Client: The target is a cysteine dioxygenase from Streptomyces, possibly just one domain of it: MNSDSDLQIAGDIFEVTHLLQPPREHPATVAEFVGLARAVAADRDQWAPLVEYDATTRWYHRLRTGPGYEVWLLSWLPGQGSGRHDHGRSSGVLTVLDGELTEHSTSGSRLLTSGTQRVFAPGYVHEVTNDALTPAVSLHVYFPGLTDMPMHPRARARHEGAPAAQRAATHP

The starting design is a 75-residue minibinder: MKFVAKFKDISIYLNESTNIYAFKFPNGLYLYISLDTGNKAFFDSKNPKVFDKPKGMSDEELDELIKEGIKEAKQ

A model of the two together, with the target as the first chain:
């Protein structure tokens, strides 16, 4: 019985393999969305010319919409932040493209340097800030695409009463 | 960041959680000042890069601008 090694010797199959390459499928798994984010990040000509800045809030731009996902590009001037939030039903991949960001959660704070990726499950509560004196740029993949982003303001009241339901954003 | 003052043609913003002021100039320059460290940096949003000080501005002009802007922002 011939092995798969013997099939490689039939190198004619390699040419047929090129023709049999499956159609490009859209990403559907966490690993595929991490890979998508990496591929977009690596192609700076695709995103870097689009980056703008806003002094009053983070700048954001929806770079791509695909089946079951969205890709967003954000810039963060020093001192800007997301506020404490989650992503509703969406999972997310955050990739730092330039500069650095700090992620705050119940488990503490984490520095996210350029090239760092973070994956978030649905309902994960965090806040992201730019604590540095240089601008940051980040890429966000949401799957499914973001339909709301519930805010969780820090409890400033005397009692621990649950915050009232907040108006959800449709952007990161 | 929260808008906290306008000084001359400069809009001044503060993020209280990071203690960073942003001075937004009309020409697309931003001056960031960390209250925690005293460090500062300029950013040109139209040609993205960070630098110490614009050409033609003396150190004394910069220091006075910062002092006056922060004073206005704290009122």
């Amino acid at each position: 019985m011939n092995s798969d090694s013997d099939l490689q010797i039939a190198g004619d199959i390699f040419e047929v393999t090129h023709l049999l390459q499956p159609p490009r499928e859209h990403p559907a798994t966490v690993a595929e969305f991490v890979g998508l984010a990496r591929a977009v990040a690596a192609d700076r000509d695709q995103w870097a010319p689009l980056v703008e800045y806003d002094a009053t809030t983070r700048w954001y731009h929806r770079l791509r919409t695909g089946p079951g996902y969205e890709v967003w590009l954000l810039s963060w001037l020093p001192g800007q932040g997301s506020g404490r939030h989650d992503h509703g039903r969406s999972s997310g991949v955050l990739t730092v493209l330039d500069g650095e960001l700090t992620e705050h959660s119940t488990s503490g704070s984490r520095l996210l340097t350029s090239g760092t990726q973070r994956v978030f499950a649905p309902g994960y509560v965090h806040e992201v800030t730019n604590d540095a004196l240089t601008p940051a740029v980040s890429l966000h993949v949401y799957f499914p695409g973001l339909t709301d982003m519930p805010m969780h303001p820090r409890a400033r009241a005397r009692h621990e009463g649950a915050p009232a339901a907040q108006r959800a954003a449709t952007h990161p | 960041m929260k808008f906290v003052a306008k000084f001359k043609d400069i809009s001044i913003y503060l993020n209280e959680s990071t203690n960073i002021y942003a001075f937004k100039f009309p020409n697309g320059l931003y001056l960031y000042i960390s209250l925690d460290t005293g460090n500062k940096a300029f950013f040109d949003s139209k040609n993205p890069k960070v630098f110490d000080k614009p050409k033609g501005m003396s150190d004394e002009e910069l220091d006075e601008l910062i002092k006056e802007g922060i004073k206005e922002a704290k009122q």

How does it sit on the target?

Consultant: It lays a sheet across several target loops. Binder I20 rests against the target's P78, G79, D131 and L133, while binder N15 hydrogen-bonds to the backbone of G79. Further across the sheet, binder Y30, Y32 and F43 gather around the target's L77. All structures and binding effects here are computed, with none measured.

Client: Each trial changes the best design so far, the parent. The first is K40P, where the strand 5 lysine only grazes the target's L133. Does it favour binding or disfavour it?

Consultant: Neither, the prediction suggests, so the parent stays. Proline grazes L133 too, and binder K24 loses touch with the target's A55. The lysine seems to contribute little here.

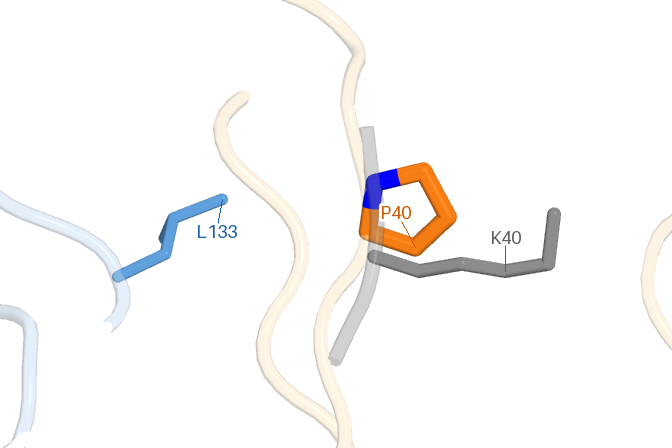
K40P beside the target's L133, with the old side chain gray, the new one orange and the target blue. The close-ups each come from a single predicted structure, whose polar contacts are dashed; the text follows the consensus of the predictions, so the two can differ.

Client: Binder I20, on strand 3, lies against the target's P78, G79, D131 and L133. Is binding enhanced by I20V?

Consultant: No, predicted binding is diminished, and the change is dropped. The variant has no reliable pose. Valine is one carbon shorter, and probably fills the space between those two target loops less well.

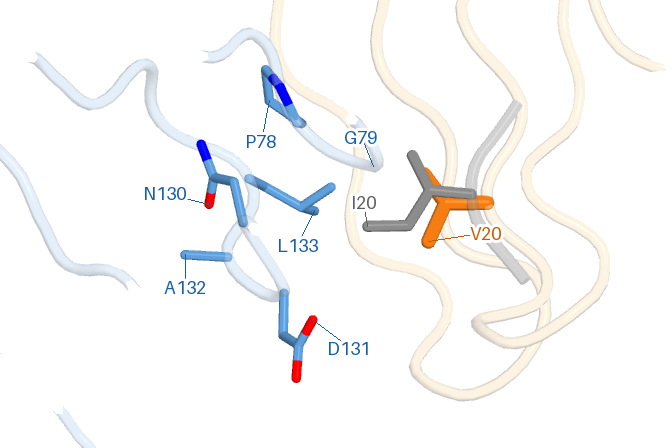
I20V laid onto the parent's pose, among target residues including P78, G79, D131 and L133.

Client: Binder T18 sits in a loop, touching the target's G79 and D131. Could T18D give a tighter hold?

Consultant: No, a looser hold is predicted, so threonine stays. The binder's placement becomes uncertain. Aspartate gives up threonine's methyl group and brings a negative charge near D131, either of which could hurt.

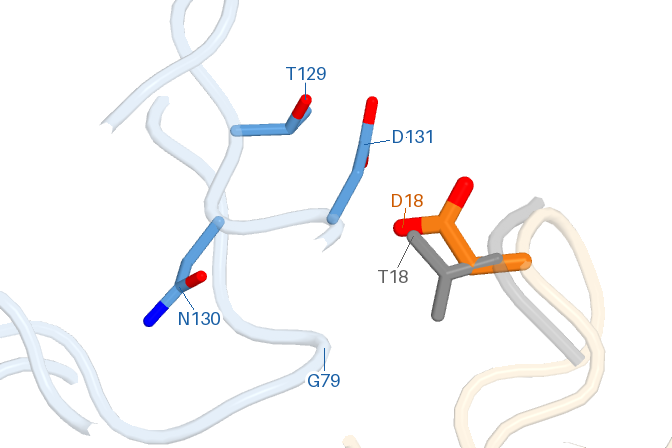
T18D with the target's G79, T129, N130 and D131.

Client: Now take N15K with T18H. N15, on strand 2, bonds to the backbone of the target's G79, and T18 touches G79 and D131. Does the pair compromise binding relative to the parent?

Consultant: Yes, the prediction says it does, and neither is kept. No dependable pose emerges. Lysine may not reproduce asparagine's short hydrogen bond, and histidine may crowd the loop, but their effects can't be separated.

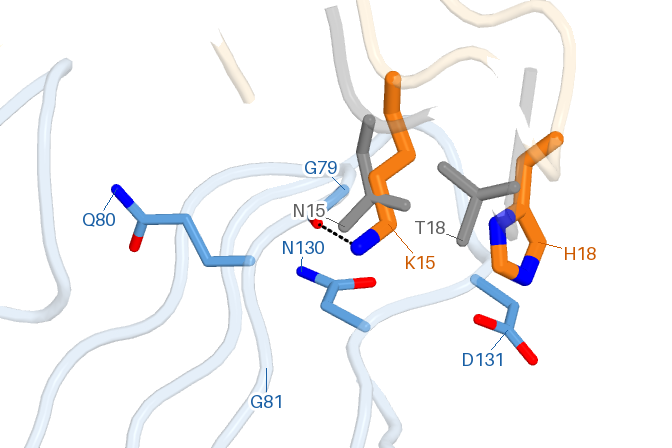
N15K and T18H near the target's G79, Q80, G81, N130 and D131.

Client: Binder K24, on strand 3, touches the target's A55, and Y30, on strand 4, touches A55 and L77. Would you expect K24Y with Y30L to loosen the hold?

Consultant: No, the predicted hold is about the same, and the parent stands. Y24 touches A55 and hydrogen-bonds to its backbone. L30 keeps A55 but misses L77, and binder M1 leaves the target's Q80. Gains and losses may cancel.

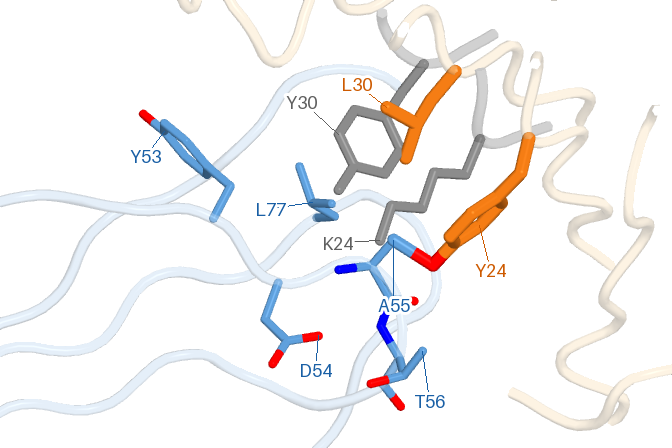
K24Y and Y30L beside the target's loop from Y53 to T56, and its L77.

Client: Binder F43, on strand 5, nestles against the target's Y53, L77 and P135. Does F43M favour binding or disfavour it?

Consultant: It favours it in the prediction, and joins the parent. Methionine meets the target's P78, T134 and P135, while binder K24 leaves A55 and Y30 leaves L77. A flexible, nonpolar chain may follow this proline-lined surface better than a rigid ring.

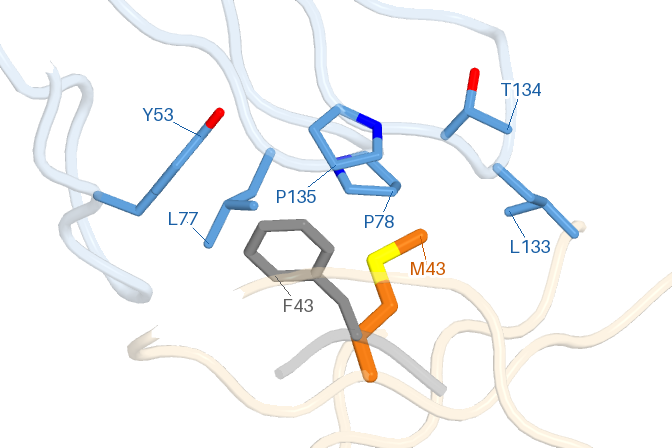
F43M among the target's Y53, L77, P78, L133, T134 and P135.

Client: Binder N39, also on strand 5, just brushes the target's L133. Is binding enhanced by N39E?

Consultant: Yes, predicted binding is greatly enhanced, and E39 is carried forward. Glutamate still only brushes L133, so the contacts don't explain the gain.

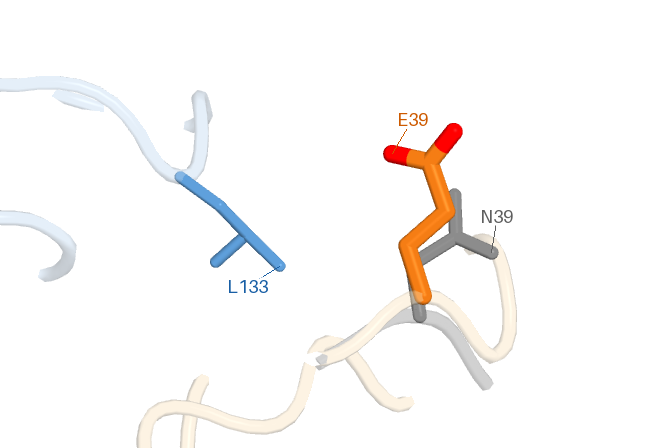
N39E near the target's L133.

Client: In this parent, binder M1 touches the target's G79, and loop residue S17 hydrogen-bonds to the target's E127. Could M1Y with S17Y give a tighter hold?

Consultant: No, the computed hold is far looser, and both are discarded. The binder finds no convincing position. Tyrosine's hydroxyl lies much farther out than serine's, so it may disrupt the E127 bond, though the ring at position 1 could also be responsible.

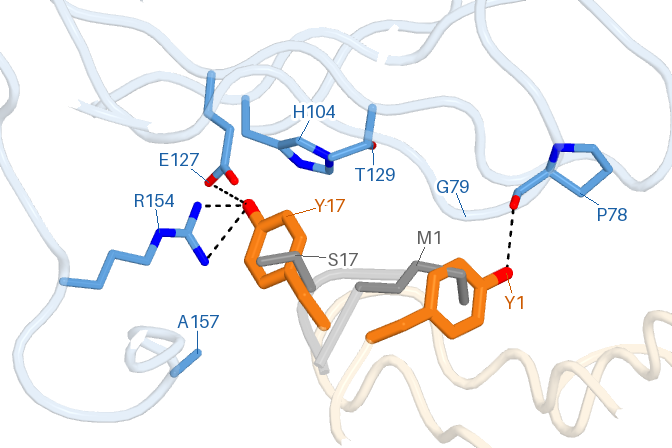
M1Y and S17Y with target residues including P78, G79, H104, E127 and T129.

Client: Binder N15 still bonds to the backbone of the target's G79, while loop residue S45 skims the target's Y53 and A55. Does N15F with S45R compromise binding?

Consultant: Yes, as modelled it does, so the parent stays. F15 lies against G79 and Q80, but its side chain cannot make the hydrogen bond, and R45 merely skims A55. Among other shifts, binder S17 loses its bond to E127 and I20 leaves P78. Losing those polar anchors is a plausible cause, although S45R isn't tested alone.

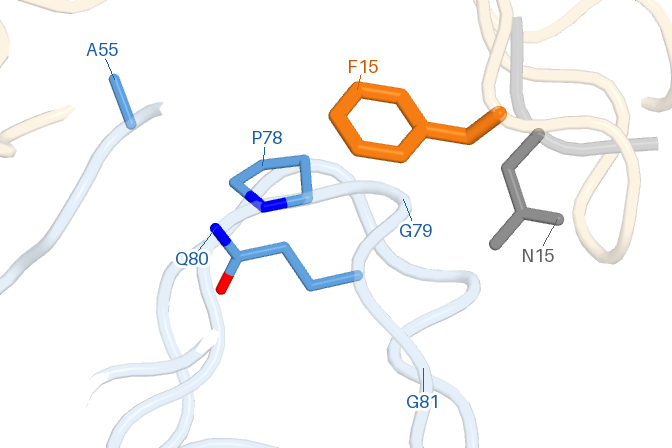
N15F near the target's A55, P78, G79, Q80 and G81.

Client: Binder Y32, on strand 4, rests on the target's P78, and A41, on strand 5, rests on the target's L133. Would you expect Y32F with A41G to loosen the hold?

Consultant: Yes, it is predicted to loosen, and neither is adopted. F32 reaches both L77 and P78, but G41 hardly meets L133. Other contacts rearrange, and the bond from binder S17 to E127 disappears. Glycine removes a nonpolar contact and tends to destabilise strands, which may matter, but the missing tyrosine hydroxyl could too.

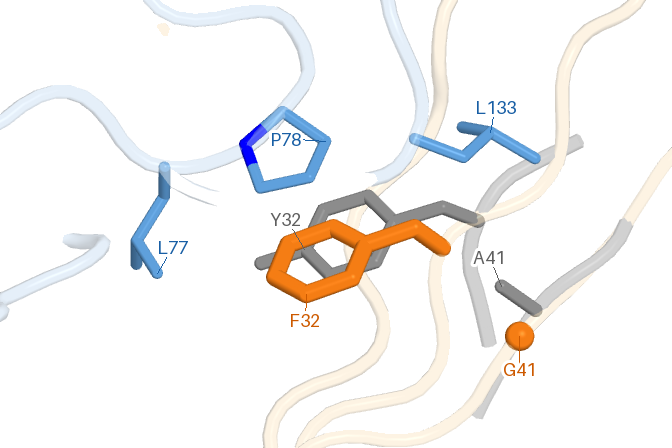
Y32F and A41G with the target's L77, P78 and L133.

Client: Consider A41K with P48F. A41 touches the target's L133, and loop residue P48 touches the target's Y53, L77 and P135. Does this pair favour binding or disfavour it?

Consultant: The prediction favours it, and both enter the parent. K41 lies against L133, presumably using its hydrocarbon stem, and F48 meets Y53 and L77. Binder M43 shifts from P78 and P135 to L77, and I20 leaves P78. The larger side chains may cover the nonpolar surface better, but neither can be credited alone.

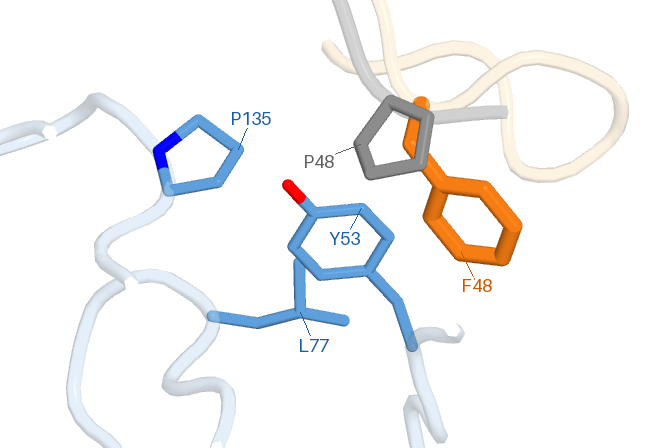
P48F against the target's Y53, L77 and P135.

Client: Binder E72, in the helix, has no lasting contact with the target. Is binding enhanced by E72A?

Consultant: No, predicted binding is essentially unaltered, so E72 stays. Alanine makes no steady contact either, although binder I20 regains P78. This position seems too remote to matter much.

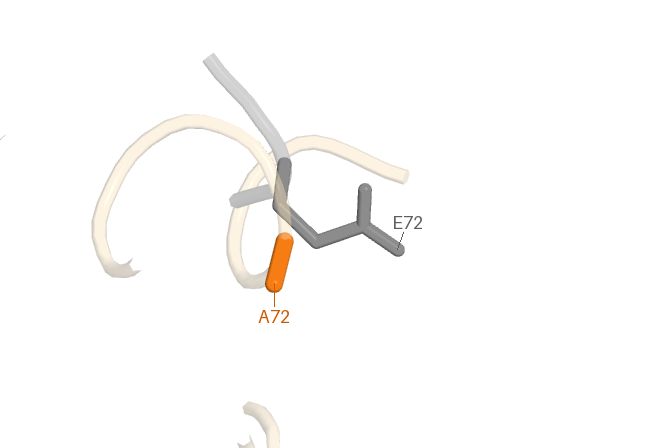
E72A, with no target residue close enough to draw.

Client: Binder Y30 now rests on the target's A55, and K40 grazes the target's L133. Could Y30E with K40E give a tighter hold?

Consultant: No, a much looser hold is predicted, and the pair is rejected. E30 scarcely reaches A55 and E40 still only grazes L133. Binder K24 gains a bond to the A55 backbone and M43 regains P135, without making up the loss. Glutamate probably suits A55 poorly compared with tyrosine or leucine, and the added negative charge from both changes may disagree with the target's acidic residues.

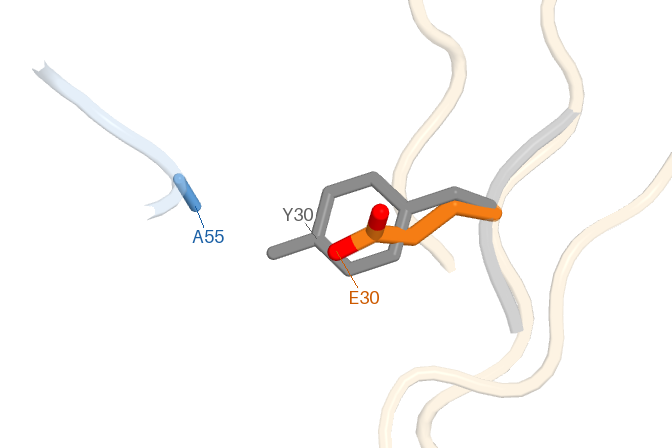
Y30E beside the target's A55, with the parent laid onto the variant's pose.

Client: Binder K41 lies against the target's L133. Does K41Y compromise binding relative to the parent?

Consultant: Yes, severely in the prediction, so lysine stays. No trustworthy pose remains. Alanine and lysine both fit here, so the site may accept a small or slender side chain but lack room for a broad ring.

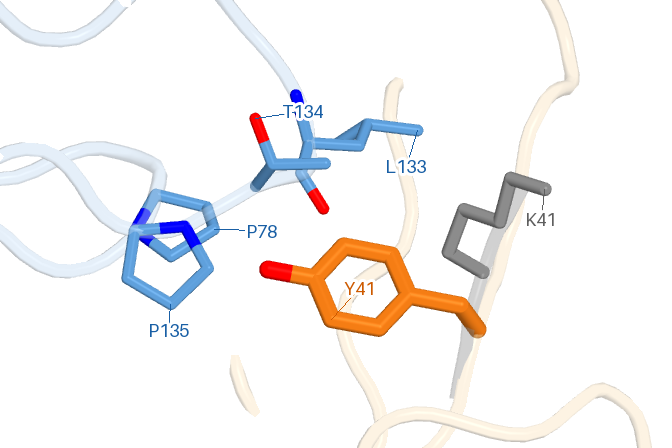
K41Y near the target's P78, L133, T134 and P135.

Client: Binder loop residues N47 and F51 make no steady contact with the target. Would you expect N47D with F51V to loosen the hold?

Consultant: No, it is predicted to tighten, and both are kept. D47 just brushes the target's Y53, and V51 has no steady contact. Binder F48 gains A55, I20 regains P78, and M43 moves from L77 to P78. The loop may settle differently and help its neighbours fit, but that is an inference, and either change could be responsible.

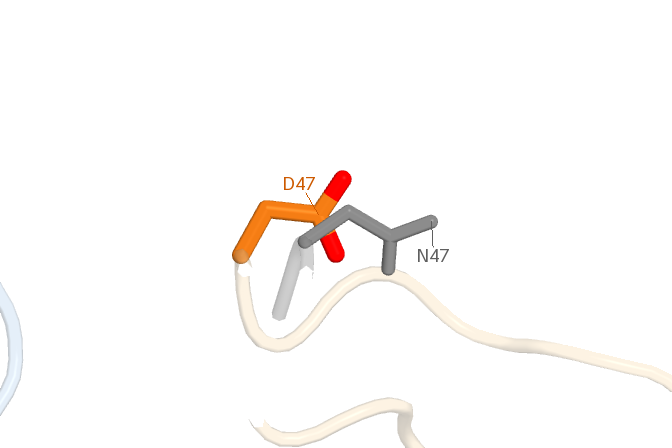
N47D, with no target residue close enough to draw.

Client: Which design is best overall?

Consultant: The one combining N39E, A41K, F43M, N47D, P48F and F51V. It has a confidently modelled interface and is predicted to bind far better than the start. Its sequence is: MKFVAKFKDISIYLNESTNIYAFKFPNGLYLYISLDTGEKKFMDSKDFKVVDKPKGMSDEELDELIKEGIKEAKQ

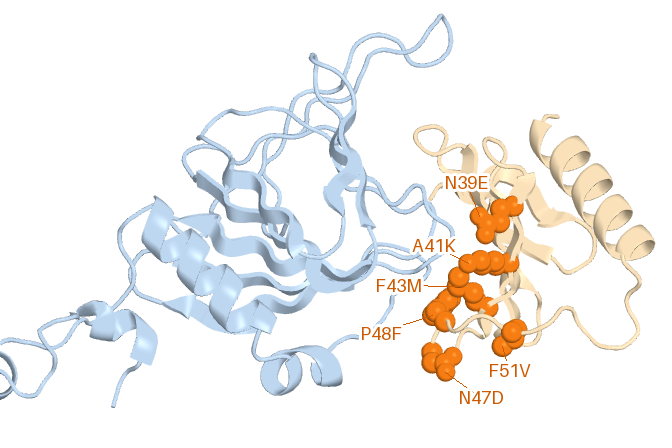
The final complex, with the target pale blue, the binder pale orange and side chains that differ from the start as orange spheres.

Client: What does this target want from a binder?

Consultant: The predictions favour nonpolar cover for the target's Y53, A55, L77, P78, L133 and P135. On the binder, that means isoleucine at 20, flexible methionine at 43 and, judging from a paired change, slender lysine at 41 and phenylalanine at 48. Tyrosines at 30 and 32 cover A55 and P78.

At the edge, they favour compact polar residues: binder N15 bonding to the target's G79 backbone, S17 bonding to E127, and T18 resting on G79 and T129. They also favour E39, and D47 with V51, for reasons the contacts leave unclear.

They argue against valine at 20, aspartate at 18 and tyrosine at 41. Less certainly, since these come from paired changes, they discourage bulky replacements at 15, 17 and 18, glycine at 41, and glutamates at 30 and 40 together.